# Changing a nanobody against the flagellar chaperone FliS, round by round

Target, the bacterial flagellar secretion chaperone FliS: MDNYKSIQIETATPERLLLMLYDGAIRFLNVAIQAIEDKQIETTHNNLLKAEAIIIELMSVLNFEVGGEISKNLFSLYDFMYRHLVQANIKKDADMVREVVGLLSDLRKTWAEAAIIAGQMRKDGKLGEQPGPTTGAITFAG

Starting nanobody (VHH): DVQLQESGGGLVQAGGSLRLSCAASGSISSLLAIGWWRQAPGKEREFVARIYPGIGISLADSVKGRFTISIDSAENTLALQMNRLKPEDTAVYYCFAILKDYYWGQGTQVTVSS

The two are predicted to dock like this:
Amino acid sequence: MDNYKSIQIETATPERLLLMLYDGAIRFLNVAIQAIEDKQIETTHNNLLKAEAIIIELMSVLNFEVGGEISKNLFSLYDFMYRHLVQANIKKDADMVREVVGLLSDLRKTWAEAAIIAGQMRKDGKLGEQPGPTTGAITFAG
Amino acid sequence: DVQLQESGGGLVQAGGSLRLSCAASGSISSLLAIGWWRQAPGKEREFVARIYPGIGISLADSVKGRFTISIDSAENTLALQMNRLKPEDTAVYYCFAILKDYYWGQGTQVTVSS
């Protein structure tokens, strides 16, 4: 019963797992946007809840010891996204969902760039590849 | 509540430059995001640029390479430097911020003439 979780963890890099979460959430939100416009209430509700669950997973994997202020800001941004989607579901407001898609897409680009850099370091193999910090350890211009 | 006040709009010839400013009532570094949307007459609002303080920057494809977004921490203002302006950039530009909610300024008009 728990073997598939162990296998998944061992085969995916930390940066790839993060990108998969973002892609999943964005996919559910895009389905929800279309469902709102088609007045499909149950489909809207189910897909918004799935995206919300992924956002909670993103919050749970933040490392505040390593990430510091960046992790705190990401947590607050994820918390805003979660609350915004709850309101979008109540109001059946596709524009509110689109706003969250925009935020997630921005963050995904940042993580995708970090994943390319991390992958190149492993490919080069020069100093013995070490796993970078998994979450909360990103560099941004302030 | 976050209160936002835009300035720096005006009339400029195509190819010219403008610098927009947005003053915020609280510390900009405490916001989750701050940025710009624009709306041309009869069109939907269009995302222009956004900063996530301490995290990163996002620019719309239509303005990449021409517009730069930045924060002046000493003045507690957001700036949008707009270069190589085109008539298509004509719009009311709105500052926005995210904290507990989504907050909007009143807008500043930018008009780019041929």

The site lay mostly on the helices of FliS. The binder's CDR1 rested on target Ser76 and Leu77, CDR2 covered Leu77, Leu103 and Asp106 and reached Phe140, and CDR3 met Phe80, Glu99 and Leu103. Numbering runs sequentially along each chain and follows no antibody scheme.

All structures and binding outcomes here were computed by a model, and none was measured in the lab. Each round was compared with the parent sequence, meaning the best design up to that point.

## Round 1: Gly56Ile

Gly56, in CDR2, only grazed target Phe140. Predicted affinity for the Gly56Ile variant went up, and it became the parent sequence. The isoleucine packed against target Asp106, Leu107 and Thr110, so the gain probably came from covering helix surface that glycine could not reach.

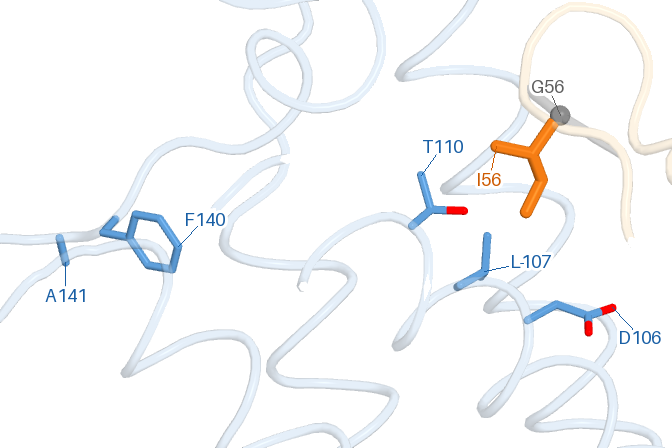
Gly56Ile, with the old residue gray, the new one orange, and target Asp106, Leu107, Thr110 and Phe140 blue. Here and below, any dashes link polar atoms that lie close in one sampled model; a bond that most other predictions lack is treated as absent in the text.

## Round 2: Arg50Ala and Ile56His

Arg50, in CDR2, formed a salt bridge with target Asp106, hydrogen-bonded to the Gly102 backbone and lay against Leu103. Binder Ile56 held the contacts just described. Basically, Arg50Ala with Ile56His pushed predicted binding downward, and the pair was dropped. The variant could not be placed reliably. Losing the salt bridge or the aliphatic packing could each have been responsible.

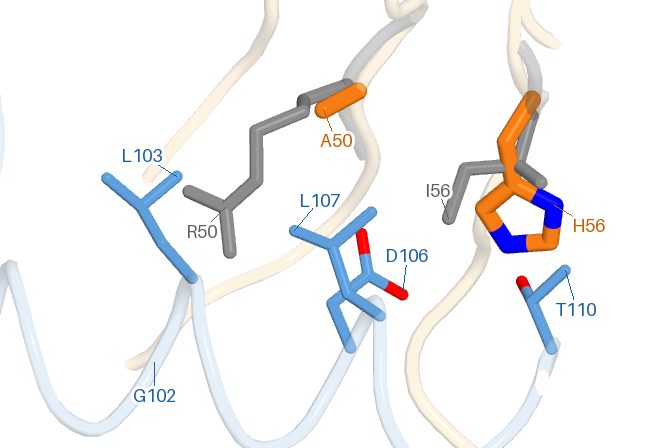
Arg50Ala and Ile56His beside target Gly102, Leu103, Asp106, Leu107 and Thr110.

## Round 3: Arg50Ile and Ile55Asn

Arg50 bridged to target Asp106, while Ile55, also in CDR2, by now leaned on target Asn73 and Leu74. Relative to the parent sequence, Arg50Ile with Ile55Asn weakened the modelled association and was discarded. There was no trustworthy pose to help separate the lost charge from the lost hydrophobic contact.

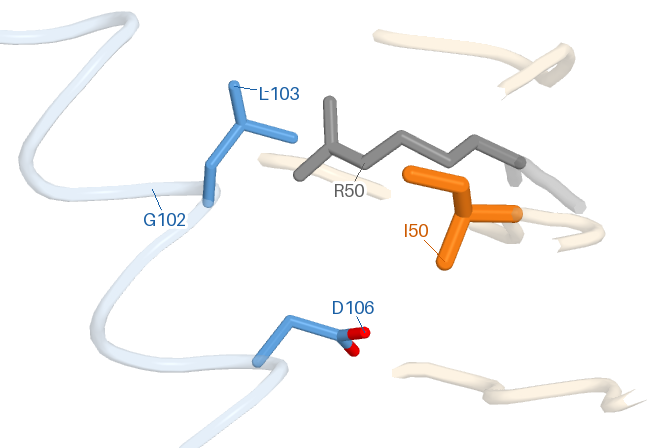
Arg50Ile beside target Gly102, Leu103 and Asp106.

## Round 4: Arg50Thr

Here Arg50, with its contacts to target Gly102, Leu103 and Asp106, was changed alone. Arg50Thr gave a loss of predicted affinity and was not kept. Its pose was uncertain, but a short, neutral threonine presumably could not replace arginine's reach and charge.

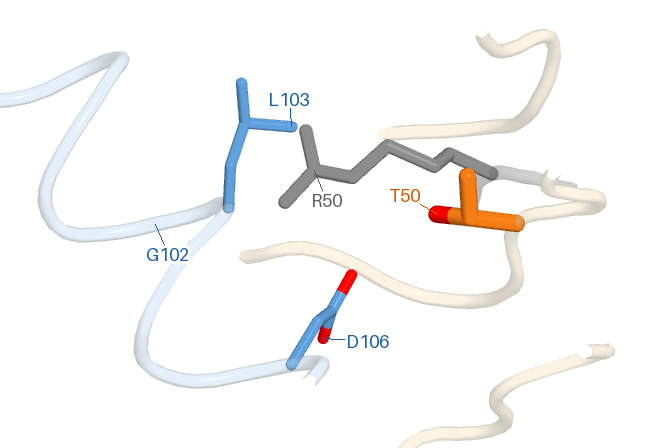
Arg50Thr with target Gly102, Leu103 and Asp106.

## Round 5: Arg50Tyr and Tyr102Asn

Arg50 paired with target Asp106, and Tyr102 in CDR3 rested on target Glu99. With Arg50Tyr and Tyr102Asn in place, computed binding fell sharply, so the parent sequence stayed. No dependable pose emerged. The result fitted a need for arginine at position 50, though shortening residue 102 may have contributed.

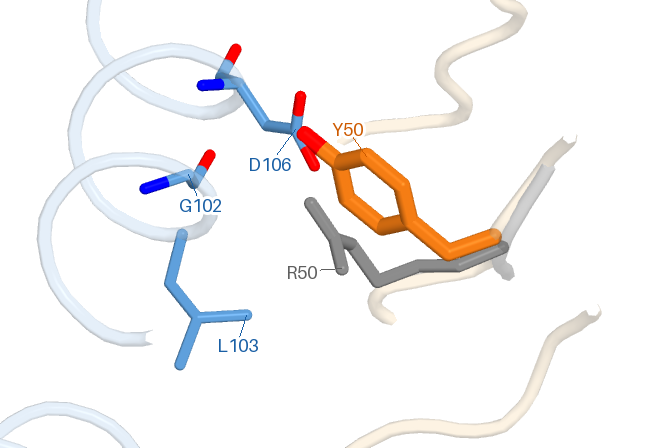
Arg50Tyr, laid onto the earlier design's pose, with target Gly102, Leu103 and Asp106.

## Round 6: Leu32Ile and Gly54Leu

Leu32, in CDR1, sat against target Ser76 and Leu77, and Gly54, in CDR2, brushed target Ile70. Predicted affinity with Leu32Ile and Gly54Leu stayed about the same, and neither was adopted. Ile32 kept both contacts and added target Phe80, while Leu54 met target Glu69. The contacts did not explain why the extra packing brought no gain.

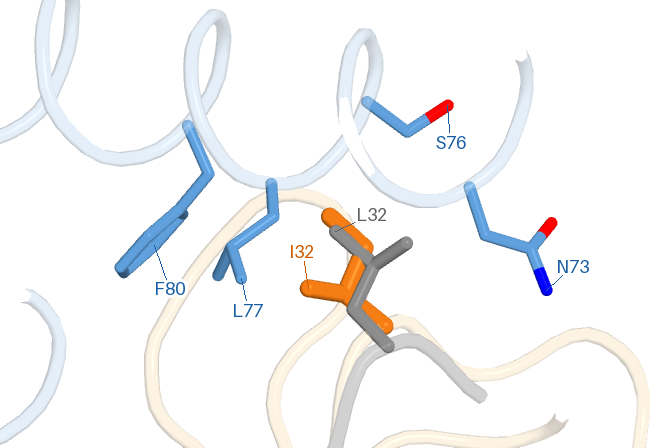
Leu32Ile among target Asn73, Ser76, Leu77 and Phe80.

## Round 7: Leu32Arg and Tyr102Asn

Leu32 still touched target Ser76 and Leu77, and Tyr102 touched target Glu99. Leu32Arg with Tyr102Asn pushed predicted binding far downward, and both were dropped. The binder had no reliable placement. A charge beside target Leu77 may have been costly, but Tyr102Asn also appeared in the large loss of round 5 and was equally suspect.

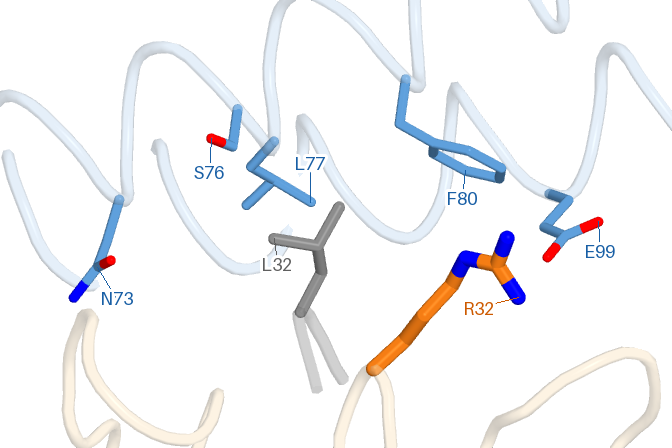
Leu32Arg with target Asn73, Ser76, Leu77, Phe80 and Glu99.

## Round 8: Tyr52Leu and Leu99Asn

Tyr52, in CDR2, contacted target Leu77, Leu103 and Asp106, hydrogen-bonding to the last. Binder Leu99, in CDR3, hardly reached target Phe80. Relative to the parent sequence, Tyr52Leu with Leu99Asn strengthened the predicted association, and both were carried forward.

Leu52 packed against target Leu107, while Asn99 had no lasting contact. Binder framework Glu44 gained a salt bridge to target Arg98, though it also approached the like-charged Glu37 and Asp95. Leucine may have fitted this leucine-rich surface better than tyrosine, but neither change was tested alone.

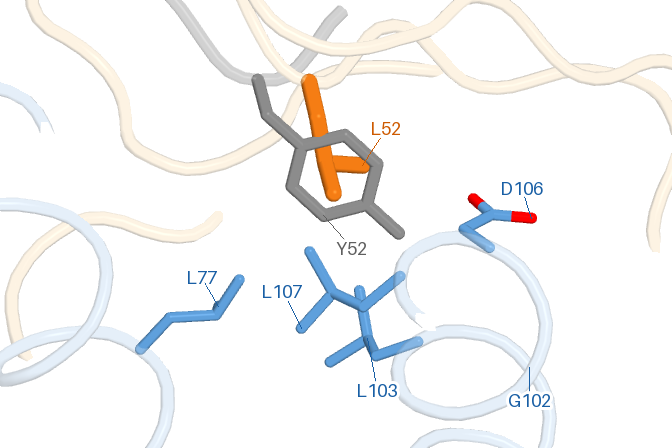
Tyr52Leu among target Leu77, Leu103, Asp106 and Leu107.

## Round 9: Pro53Val and Lys100Ser

Pro53, in CDR2, had no consistent target contact, and Lys100, in CDR3, made a backbone hydrogen bond to target Arg83. Pro53Val with Lys100Ser gave a large loss of predicted affinity and was discarded. Either loop may have changed shape, but without a credible pose the cause remained open.

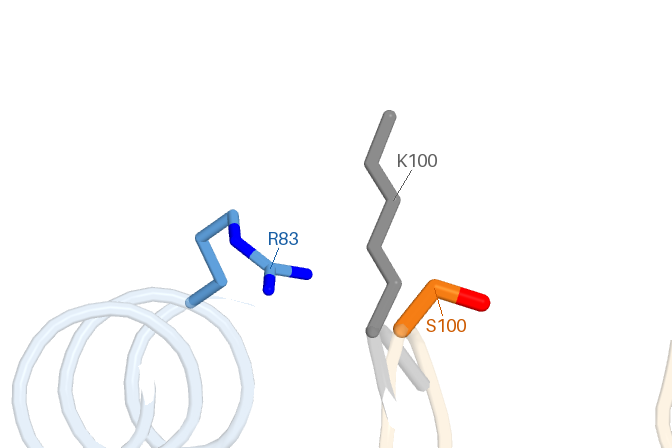
Lys100Ser beside target Arg83.

## Round 10: Tyr102Arg

Tyr102 now lay against target Phe80, His84 and Glu99. With Tyr102Arg in place, modelled binding rose, and the change was kept. Arg102 still packed against target Phe80 and formed a salt bridge with Glu99. In the binder framework, Trp37 gained contact with that glutamate, while Arg45 lost its bridge to it and its contact with target Asp95. Arginine probably suited the spot because it could lie along an aromatic ring while pairing with an acid.

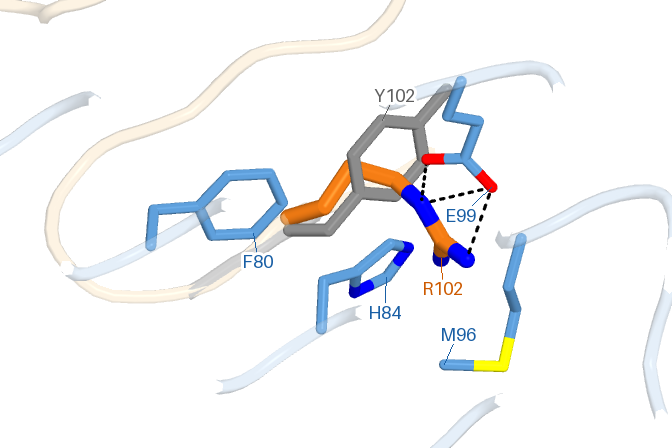
Tyr102Arg with target Phe80, His84, Met96 and Glu99.

## Round 11: Ile98Thr

Ile98, in CDR3, packed against target Phe80 and Leu103. Predicted affinity for the Ile98Thr variant went down steeply, so isoleucine stayed. The pose was unresolved, but a smaller, polar side chain was likely a poor partner for those two hydrophobic residues.

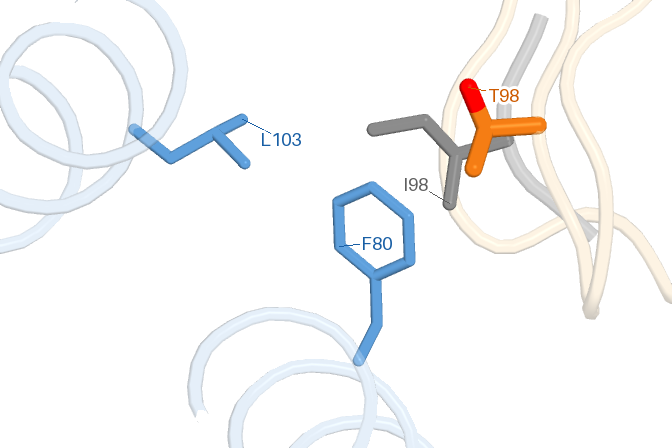
Ile98Thr beside target Phe80 and Leu103.

## Round 12: Leu32Gly and Pro53Val

Leu32 rested on target Asn73, Ser76 and Leu77, while binder Pro53 still lacked a steady partner. Basically, Leu32Gly with Pro53Val pushed predicted binding upward, and both joined the parent sequence.

The pose shifted. Gly32 only skimmed target Asn73 and Leu77, but Val53 packed against target Ile70, Asn73 and Leu74. Binder Ser29 and Leu31 gained backbone hydrogen bonds to target Asn73, and Leu52 reached target Leu103. Meanwhile, Arg50 lost its packing on target Gly102, and Ile56 came off target Asp106 and Lys109.

Removing the leucine may have let CDR1 settle closer. Pro53Val had also been part of the large loss in round 9, so the accompanying change or the background apparently mattered.

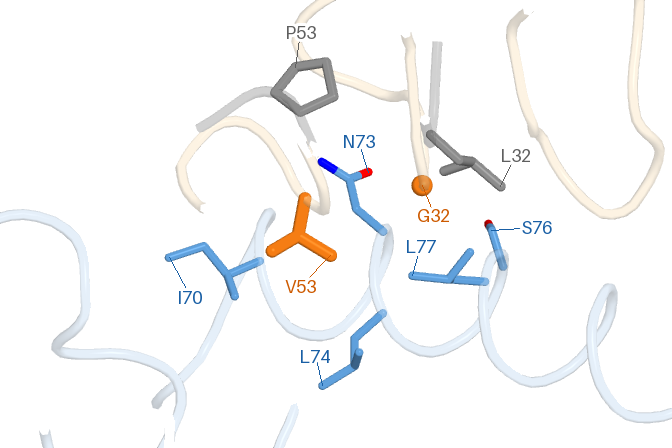
Leu32Gly and Pro53Val with target Ile70, Asn73, Leu74, Ser76 and Leu77.

## Round 13: Lys100His

Lys100 now lay along target Ser76 and Asp79. Relative to the parent sequence, Lys100His strengthened the computed association and was retained. His100 packed against target Phe75 and Ser76, made a backbone-to-backbone hydrogen bond with Ser76, and hydrogen-bonded to Asp79. Binder Gly32 gained a backbone bond to target Ser76 as Asn99 lost its own bond to that serine. The compact ring probably combined packing and hydrogen bonding better than a flexible lysine.

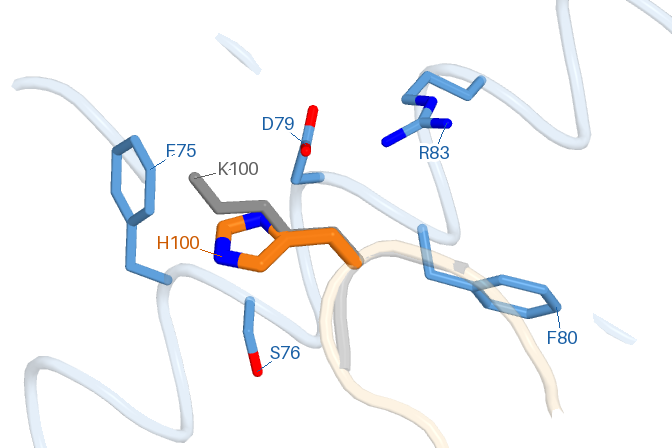
Lys100His among target Phe75, Ser76, Asp79, Phe80 and Arg83.

## Round 14: Ser30Arg

Ser30, in CDR1, hydrogen-bonded to target Glu69. Ser30Arg came out near parity in predicted affinity, and serine stayed. The arginine only brushed target Glu69 and Asn73, while binder Glu44 moved near the like-charged target Asp95. No salt bridge formed, which may be why the added charge earned nothing.

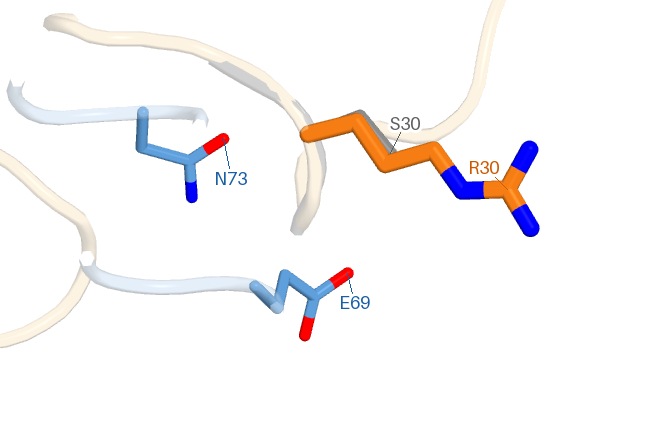
Ser30Arg beside target Glu69 and Asn73.

## Round 15: Ser30Tyr

The same serine, bonded to target Glu69, was changed to tyrosine. With Ser30Tyr in place, predicted binding stayed roughly level, and the parent sequence was unchanged. The tyrosine packed against that glutamate, apparently an even trade for the hydrogen bond.

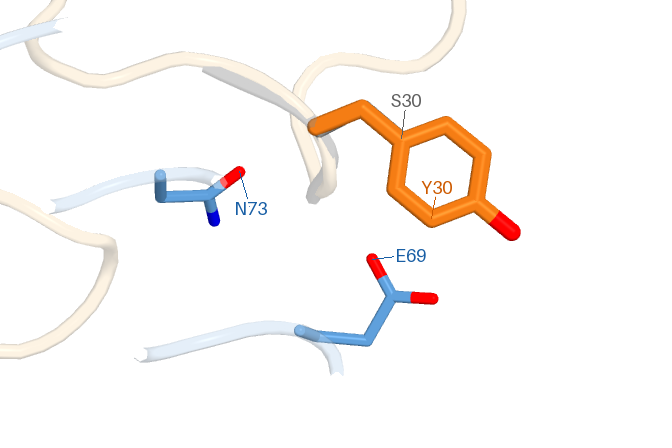
Ser30Tyr with target Glu69 and Asn73.

## Round 16: Ser30Phe and Leu31Ile

Ser30 bonded to target Glu69, and its neighbour Leu31 made a backbone hydrogen bond to target Asn73. Predicted affinity with Ser30Phe and Leu31Ile went down, and the pair was dropped. Phe30 packed against target Lys72 and made a backbone bond to Ser76. Binder Ile31 kept the bond to Asn73, and His100 gained a backbone bond to target Arg83. Leaving target Glu69 may have hurt, but these contacts did not clearly explain the loss.

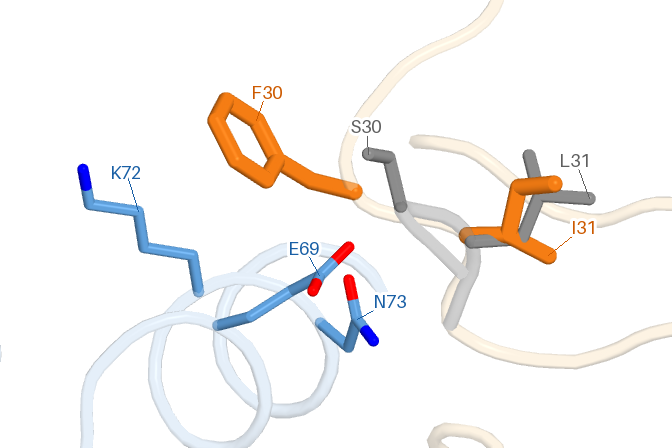
Ser30Phe and Leu31Ile with target Glu69, Lys72 and Asn73.

## The resulting design

The best sequence came from round 13: DVQLQESGGGLVQAGGSLRLSCAASGSISSLGAIGWWRQAPGKEREFVARILVGIIISLADSVKGRFTISIDSAENTLALQMNRLKPEDTAVYYCFAINHDRYWGQGTQVTVSS

It carried Leu32Gly, Tyr52Leu, Pro53Val, Gly56Ile, Leu99Asn, Lys100His and Tyr102Arg. Its predicted binding was far better than that of the starting design, and its interface was modelled with confidence.

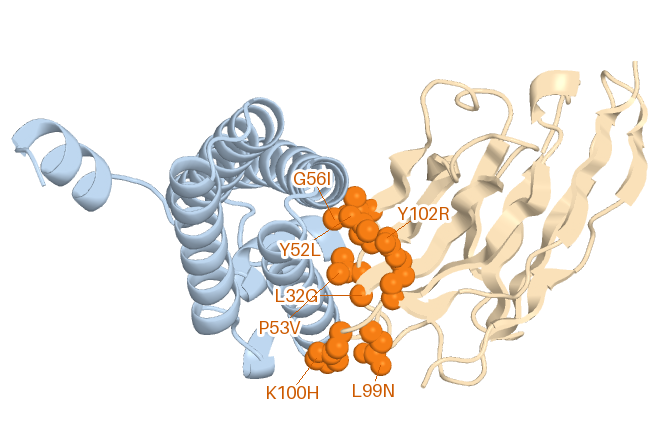
The final complex, with FliS pale blue, the binder pale orange, and side chains that differ from the start as orange spheres.

## What FliS wants from a binder

The predictions favored aliphatic side chains over the target's hydrophobic helix faces. Binder Leu52, Ile56 and Ile98 together covered target Leu77, Phe80, Leu103, Leu107 and Trp111, with binder Val53 on target Asn73 and Leu74. Single changes supported positions 56 and 98, whereas 52 and 53 were changed only in pairs.

Around that patch, they favored complementary charges: binder Arg50 against target Asp106, and binder Arg102 against target Glu99. Binder Ser58 also bonded to Asp106 and binder Asp101 paired with target Arg83, though neither was varied. Near target Asn73, Ser76 and Asp79, the preferred arrangement was histidine at 100 and a hydrogen-bonded CDR1 backbone, with Gly32 accompanying Val53.

The predictions argued against replacing Arg50, since every variant lacking it fared worse, and against a small polar residue at 98. Binder Asn102, Arg32 and Ser100 appeared only in pairs with large losses and deserve caution. Extra bulk at position 30 brought no predicted benefit.